The target is a ThiamineS protein from Bacillota. Its sequence is: MQKGAIVLDNGACVEVRAFSFIKEIFDRRGWPFPMEVPLEQECTAAELAEKLEIPPEKIEAVFVNGIIRKLNESVKPGDRVAFVPPGTPGPYRVILGIVGKKE

The site combines short helices, neighbouring loops and a few strand residues. The binder is an antibody Fv, with the starting sequence: VH: EVQLVQSGAEVKKPGESLKISCKGSGYDLTEEFIGWVRQMPGKGLEWMGIILIVTSKSRYSPSFQGQVTISADKSISTAYLQWSSLKASDTAMYYCARNNVYDYNIDFWGQGTLVTVSS VL: DIQMTQSPSSLSASVGDRVTITCRASQSIGNYLNWYQQKPGKAPKLLIYAASKLQSGVPSRFSGSGSGTDFTLTISSLQPEDFATYYCQQGYGDPWTFGQGTKVEVK

The two are predicted to dock like this:
Amino acid sequence: MQKGAIVLDNGACVEVRAFSFIKEIFDRRGWPFPMEVPLEQECTAAELAEKLEIPPEKIEAVFVNGIIRKLNESVKPGDRVAFVPPGTPGPYRVILGIVGKKE
Amino acid sequence: EVQLVQSGAEVKKPGESLKISCKGSGYDLTEEFIGWVRQMPGKGLEWMGIILIVTSKSRYSPSFQGQVTISADKSISTAYLQWSSLKASDTAMYYCARNNVYDYNIDFWGQGTLVTVSS
Amino acid sequence: DIQMTQSPSSLSASVGDRVTITCRASQSIGNYLNWYQQKPGKAPKLLIYAASKLQSGVPSRFSGSGSGTDFTLTISSLQPEDFATYYCQQGYGDPWTFGQGTKVEVK
């Protein structure tokens, strides 16, 4: 008797990272960093955050394949995604184009 | 495994221009943040600035703003540091390094490029 | 700019000694504090990040502690390969800044 294995299309995943306190959520939940998340068809970055139980209102921007995106923009299988919360420290906020409006 | 390879040592005279390079060996730097660090002879480390390769957007330490140009060519996964007119005080070791934006540290360093500026 | 002040500037120690190096930030930087080791003619090497997390491949005799403004690097039992200059660096502000360094020399 042989156990059957279901082979899924590995291109049906996104690779997820995060900055600052969202990265701390990964640590507290024992999640790997980066984390591969199943995604069979494109969704918004906000929908991906909800799937991961990360409050979208705590996300200021999304870094997708090296490019800054808004939460309402799409992510698709094979993408590399990073969530950027408000108040992310360091010189990166200016470079990423996050800082441009006060509060 | 990240390996950063810098261009070779330079001996220059005051007033000359110079452009030194930093490239990933077997590693695509396109989505990486690459920083430059100066170390003057017998002195400590000074963070000069950072660039996101894919966008060529850079940010300088105030001490270096206007003194050097940090640039990138994403098509060959390369970062650059350049001077339009070198001074003797630019004599130093220059490191490029991957700035790990997720852990807020500098986790991989190039071998350094020694720049000597003298008459 | 956030100023990082290391103490001492240099120290002499023998193999087996416990070595403690301190770093003070001019304002709170949370745990965004890193420690680097540099040997002559070599690039710096990351030892500790997030104040207390050990970088992969770094011996467990190295440890870091602190948060806010005051931080400590400890080498529990100094080894011959540990004679080097050590730098702290804050990753919180803009720009990033290093301490002036602490040279650990053979006594």

Binder residues carry the prefix H: (heavy chain) or L: (light chain), and target residues have none. Numbering is sequential along each chain and follows no antibody scheme. All structures and binding changes are computational predictions, not experimental observations. Each step is compared with the parent sequence, the best design so far, which changes only when a variant improves on it.

## Step 1: H:N99G

H:N99G removes a CDR-H3 side chain that only grazes Y92. By the model's reckoning, the variant is a weaker binder than the parent sequence. Glycine stays marginal to Y92, and although the loop gains contacts with S20, CDR-H2 loses some with F63 and I95. Added loop flexibility may be a cost.

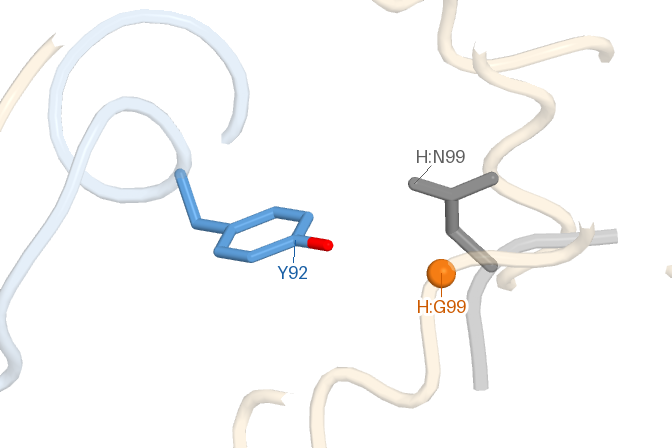
H:N99G beside Y92, with the old side chain in gray, the new residue in orange and the target in blue. Throughout, dashed lines are the polar contacts of just the one model drawn; the description keeps to bonds found in a majority of the models.

## Step 2: H:F33M and H:R59M

Methionines replace H:F33, which lies against F63, Y92, I95 and L96, and H:R59, which meets V94 and I95. The predicted interaction is weakened. H:M33 misses F63, as does H:L52, while H:M59 trades I95 for P91. Poorer coverage of this hydrophobic patch is a plausible cause, though either replacement could be responsible.

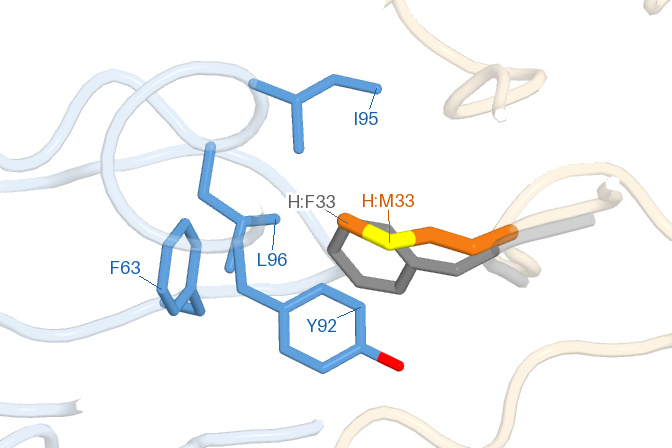
H:F33M with F63, Y92, I95 and L96.

## Step 3: H:D103E

H:D103E lengthens the CDR-H3 acid that forms a salt bridge with K23. It produces about equivalent computed binding, and the parent sequence stays. The bridge survives, although H:Y102 no longer rests on K23, suggesting that the flexible lysine accommodates either acid.

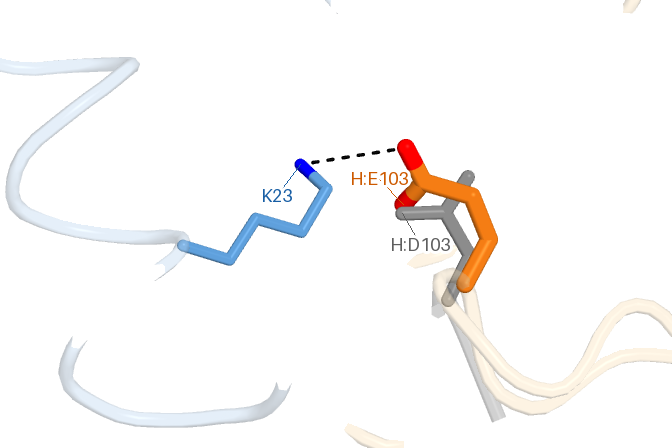
H:D103E beside K23.

## Step 4: H:N99S

H:N99S puts serine in place of the asparagine at the edge of Y92. The variant is kept, with far better predicted binding. H:S99 forms a backbone hydrogen bond with Y92, H:Y102 and H:Y104 engage S20, and L:K53 pairs with E24, while some packing elsewhere is lost. Glycine also gained the S20 contacts, so they alone cannot explain the result. Serine may relieve crowding without loosening the loop as glycine would.

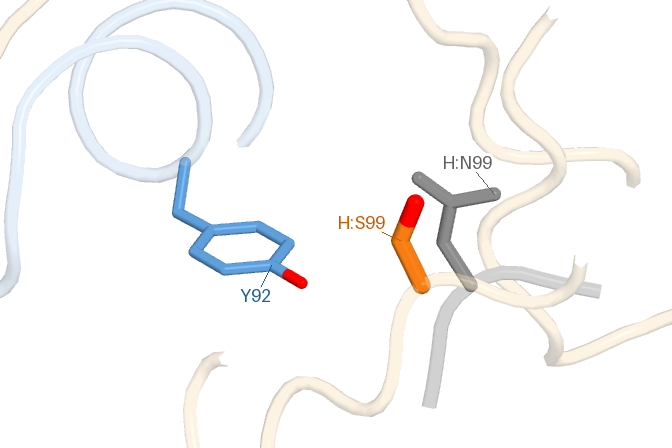
H:N99S beside Y92.

## Step 5: H:S99G, H:Y102D and H:N105E

These CDR-H3 replacements remove the serine bonded to Y92, a tyrosine that covers R17, F19 and F33 and bonds to the S20 backbone, and an asparagine skirting Y92. The model rates the variant a far weaker binder and cannot place it reliably. Contacts therefore offer no explanation, though exchanging a broad ring for a short acid is plausibly costly.

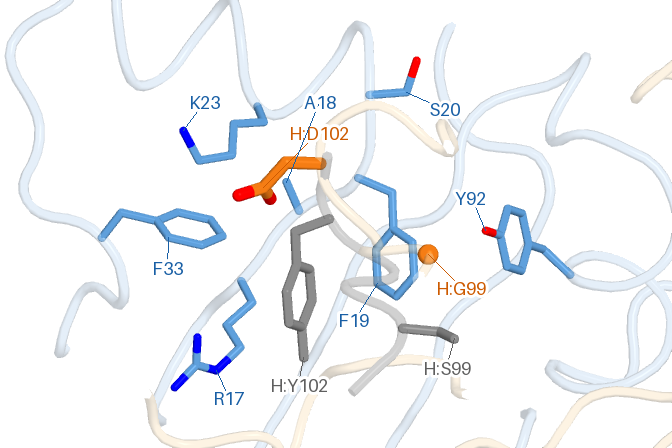
H:Y102D and H:S99G with target residues including R17, F19, S20, F33 and Y92.

## Step 6: H:E31V, H:L52W and L:Y32K

In the parent sequence, H:E31 touches N65 and pairs with R80, H:L52 sits against F63 and I95, and L:Y32 brushes G87. In the variant, the modelled interaction is greatly weakened. H:W52 adds L96 and L:K32 grazes S20, but H:V31 has no stable partner, H:F33 leaves F63 and H:V54 leaves G66. The missing salt bridge and crowding by tryptophan may both contribute.

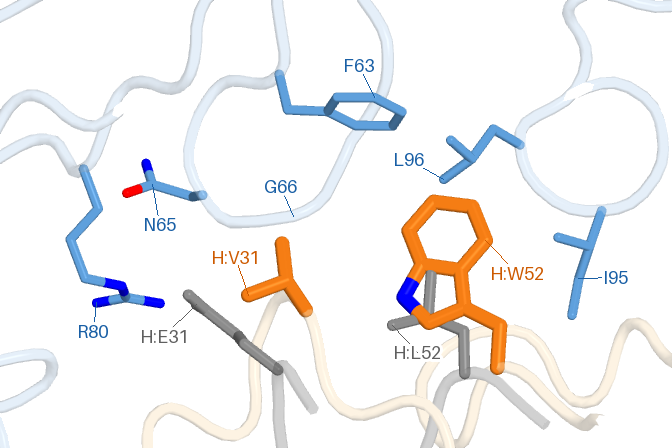
H:L52W and H:E31V with F63, N65, G66, R80, I95 and L96.

## Step 7: H:T55S, H:Y104F and L:Y32L

H:Y104 lies among F19, S20, P89 and Y92, whereas H:T55 only skims G66 and I67, and L:Y32 skims G87. Together the replacements produce tighter predicted binding and are carried forward. H:F104 keeps the tyrosine's partners and adds F21 and T88, L:L32 lightly meets F21 and P89, and H:S55 makes no lasting contact. A ring without a hydroxyl probably settles better into this largely nonpolar pocket, although its contribution is not isolated.

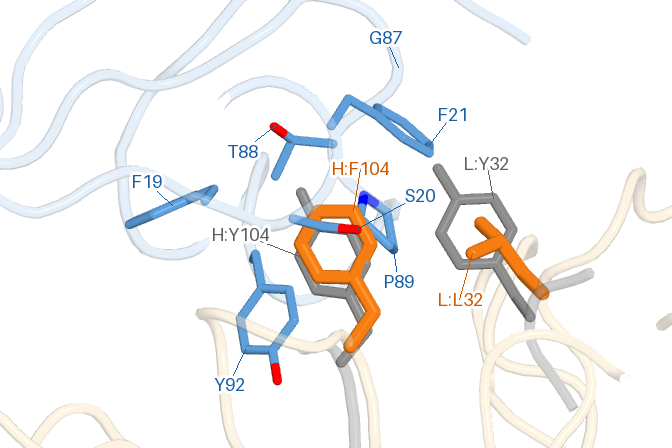
H:Y104F and L:Y32L with F19, S20, F21, G87, T88, P89 and Y92.

## Step 8: H:V54F, L:G91K and L:Y92D

This step enlarges H:V54, which rests on G66, and puts charges in CDR-L3, where L:G91 grazes P89 and L:Y92 grazes P89 and G90. The variant is dropped, with far worse expected binding. No dependable binding geometry emerges, so added bulk and charge near the target backbone remain only candidate causes.

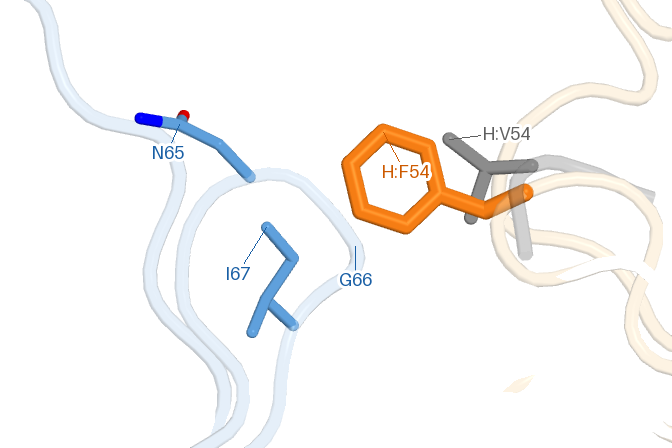
H:V54F, superimposed on the parent's pose, with N65, G66 and I67.

## Step 9: L:D94Y

L:D94Y replaces the CDR-L3 aspartate lying against G90 and P91. By the model's estimate, the variant is a far weaker binder. Its placement is uncertain, but the loss belongs to this single replacement. The ring may be too large for the start of the target helix, or the carboxylate may support the binder's loop.

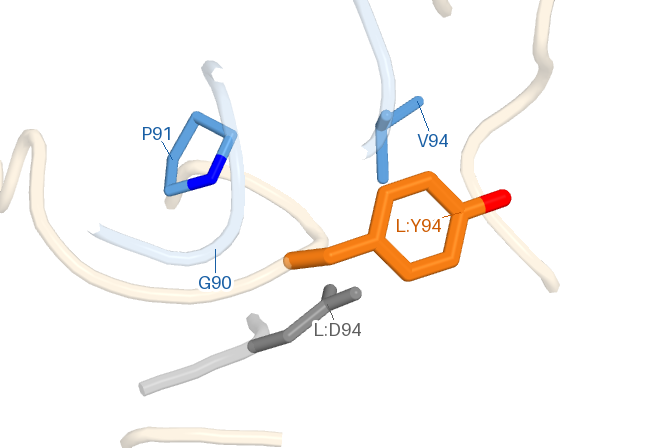
L:D94Y with G90, P91 and V94.

## Step 10: H:L52F and L:D94S

Phenylalanine replaces the leucine on F63 and I95, and serine replaces the aspartate on G90 and P91. The computed interaction is greatly weakened, leaving no trustworthy structure to inspect. Since serine is small, L:94 may need aspartate specifically, but the larger residue at H:52 could equally account for the loss.

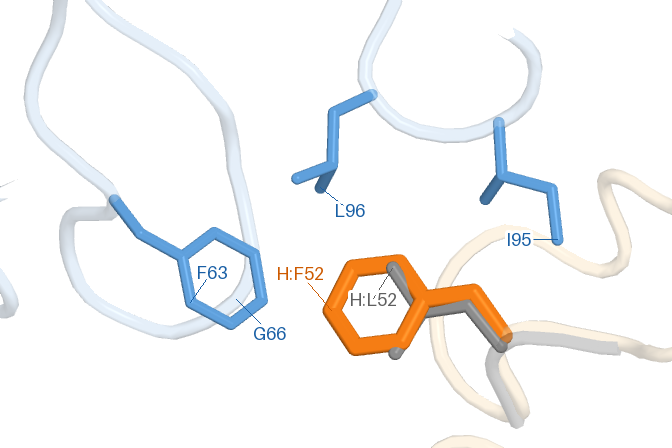
H:L52F, superimposed on the parent's pose, with F63, G66, I95 and L96.

## Step 11: H:V101L and L:Y92E

H:V101 fits against F19 and Y92, while L:Y92 makes glancing contact with P89 and G90. Replacing both produces much looser predicted binding. H:L101 retains its partners and L:E92 forms a backbone hydrogen bond with G90, but H:D103 loses K23 and H:F104 loses F19 and F21. The longer leucine may displace CDR-H3, although the glutamate's effect cannot be separated.

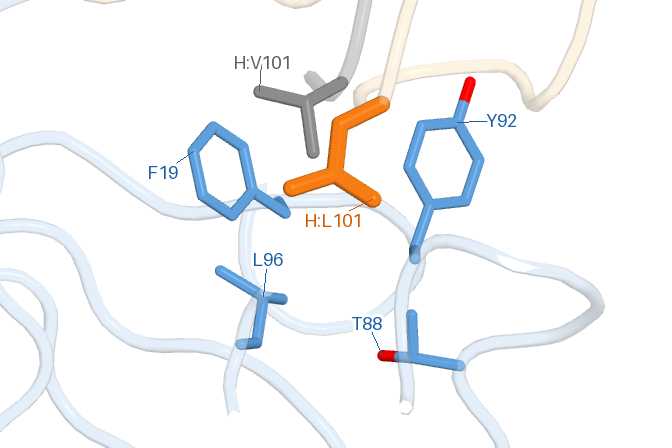
H:V101L with F19, T88, Y92 and L96.

## Step 12: H:R59E and H:F104Y

H:R59E reverses the charge of a residue spanning P91, V94 and I95, and H:F104Y restores the hydroxyl in the pocket lined by F19, F21, T88 and P89. The variant is set aside, as it is predicted to bind worse. H:E59 loses P91 and H:Y104 loses F21 and T88, despite new hydrogen bonds from CDR-H3 to Y92. This mirrors step 7 and supports a preference for phenylalanine, though the charge reversal may also matter.

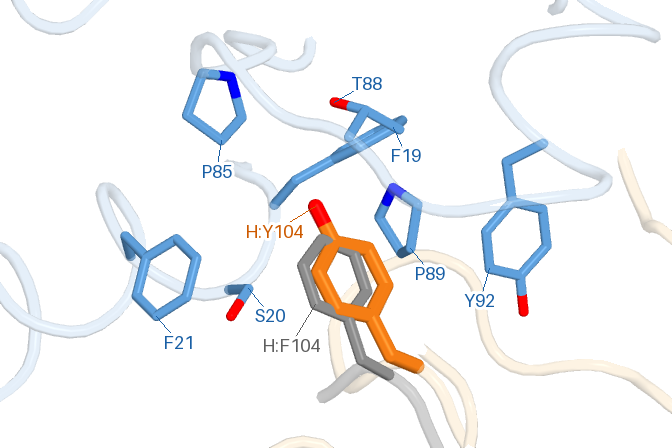
H:F104Y with F19, S20, F21, P85, T88, P89 and Y92.

## Step 13: H:E31D and L:W96F

Both replacements shrink a side chain: H:E31 touches N65 and G66 and pairs with R80, and L:W96 covers P89, P91 and Y92. The model judges the variant a stronger binder, and it becomes the parent sequence. H:D31 keeps the salt bridge and L:F96 keeps the tryptophan's partners. Backbone hydrogen bonds appear between H:V101 and S20 and between L:Y92 and G90. One or both smaller residues may let the loops seat more closely.

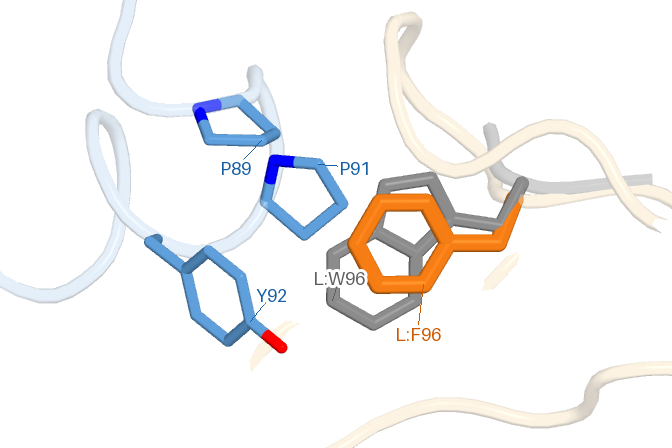
L:W96F with P89, P91 and Y92.

## Step 14: H:L52F, H:R59Q and L:F96L

Here H:L52 contacts F63 and I95, H:R59 spans P91, V94 and I95, and L:F96 covers P89, P91 and Y92. In the variant, the predicted interaction is greatly weakened. H:F52 adds L96 and H:Q59 keeps its partners, but L:L96 holds only P91, and packing on G66 and F21 is lost. Removal of the light-chain ring and crowding at H:52 are both plausible causes.

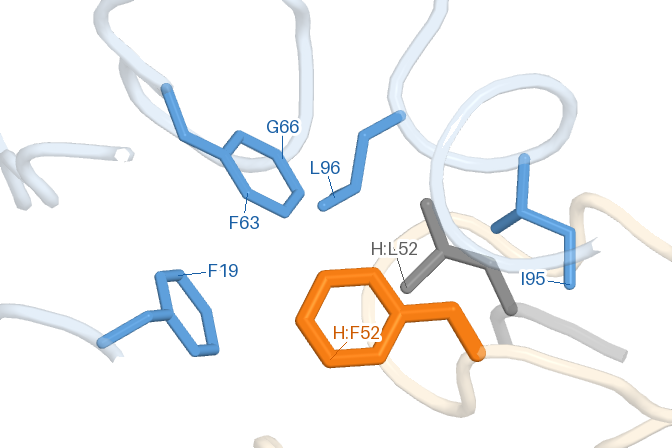
H:L52F with F19, F63, G66, I95 and L96.

## Step 15: H:F33V, H:S99K and L:D94H

These replacements alter the ring on Y92, I95 and L96, the serine against Y92, and the aspartate on G90 and P91. They produce much looser computed binding, with no reliable arrangement of the complex. The cause is unresolved, though each removes a feature that earlier steps suggest is useful.

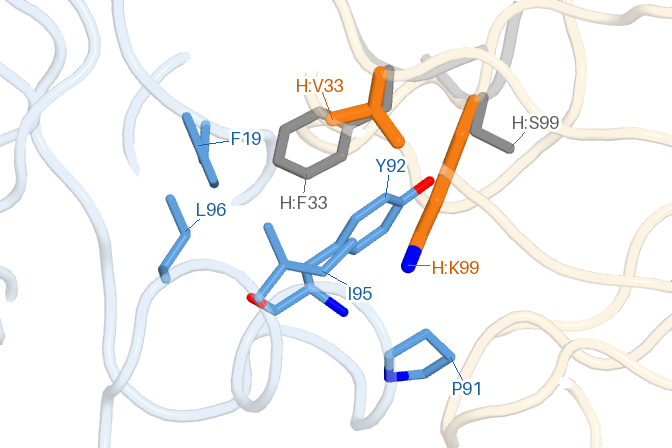
H:F33V and H:S99K, superimposed on the parent's pose, with F19, P91, Y92, I95 and L96.

## The resulting design

The best design comes from step 13 and is predicted to bind far better than the start. It carries H:E31D, H:T55S, H:N99S, H:Y104F, L:Y32L and L:W96F.

Its sequence is: VH: EVQLVQSGAEVKKPGESLKISCKGSGYDLTDEFIGWVRQMPGKGLEWMGIILIVSSKSRYSPSFQGQVTISADKSISTAYLQWSSLKASDTAMYYCARSNVYDFNIDFWGQGTLVTVSS VL: DIQMTQSPSSLSASVGDRVTITCRASQSIGNLLNWYQQKPGKAPKLLIYAASKLQSGVPSRFSGSGSGTDFTLTISSLQPEDFATYYCQQGYGDPFTFGQGTKVEVK

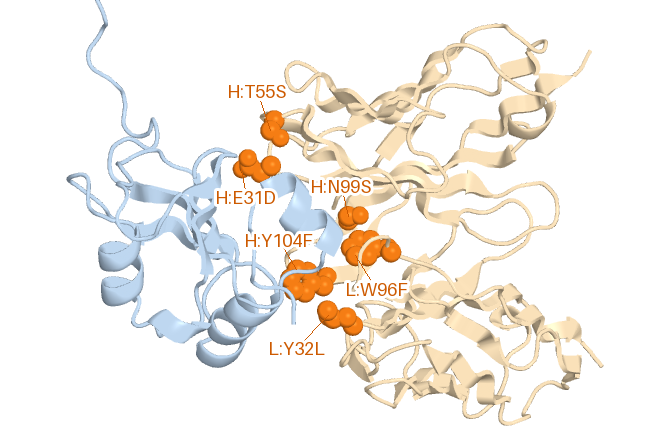
The final complex, with the target in pale blue, the binder in pale orange and side chains changed from the start as orange spheres.

The predictions favor closely fitted hydrophobic packing around the target's P89 to L96 segment and F19, supplied by H:F33, H:I50, H:L52, H:V101 and phenylalanines at H:104 and L:96. H:Y102 spreads a further ring over R17, F19 and F33, and H:R59 lies along the helix. Single replacements give the clearest support to a small serine at H:99 and to aspartate over tyrosine at L:94. Around this core, the favored design pairs H:D31 with R80, L:K53 with E24, and an acid of either length at H:103 with K23.

The predictions disfavor glycine at H:99 and, less certainly because the replacements came in groups, larger residues at H:52, H:54 and H:101, new charges at L:91 and L:92, and loss of the rings at H:33, H:102 and L:96. Modest trimming that preserves side-chain character appears to suit this site better than added bulk.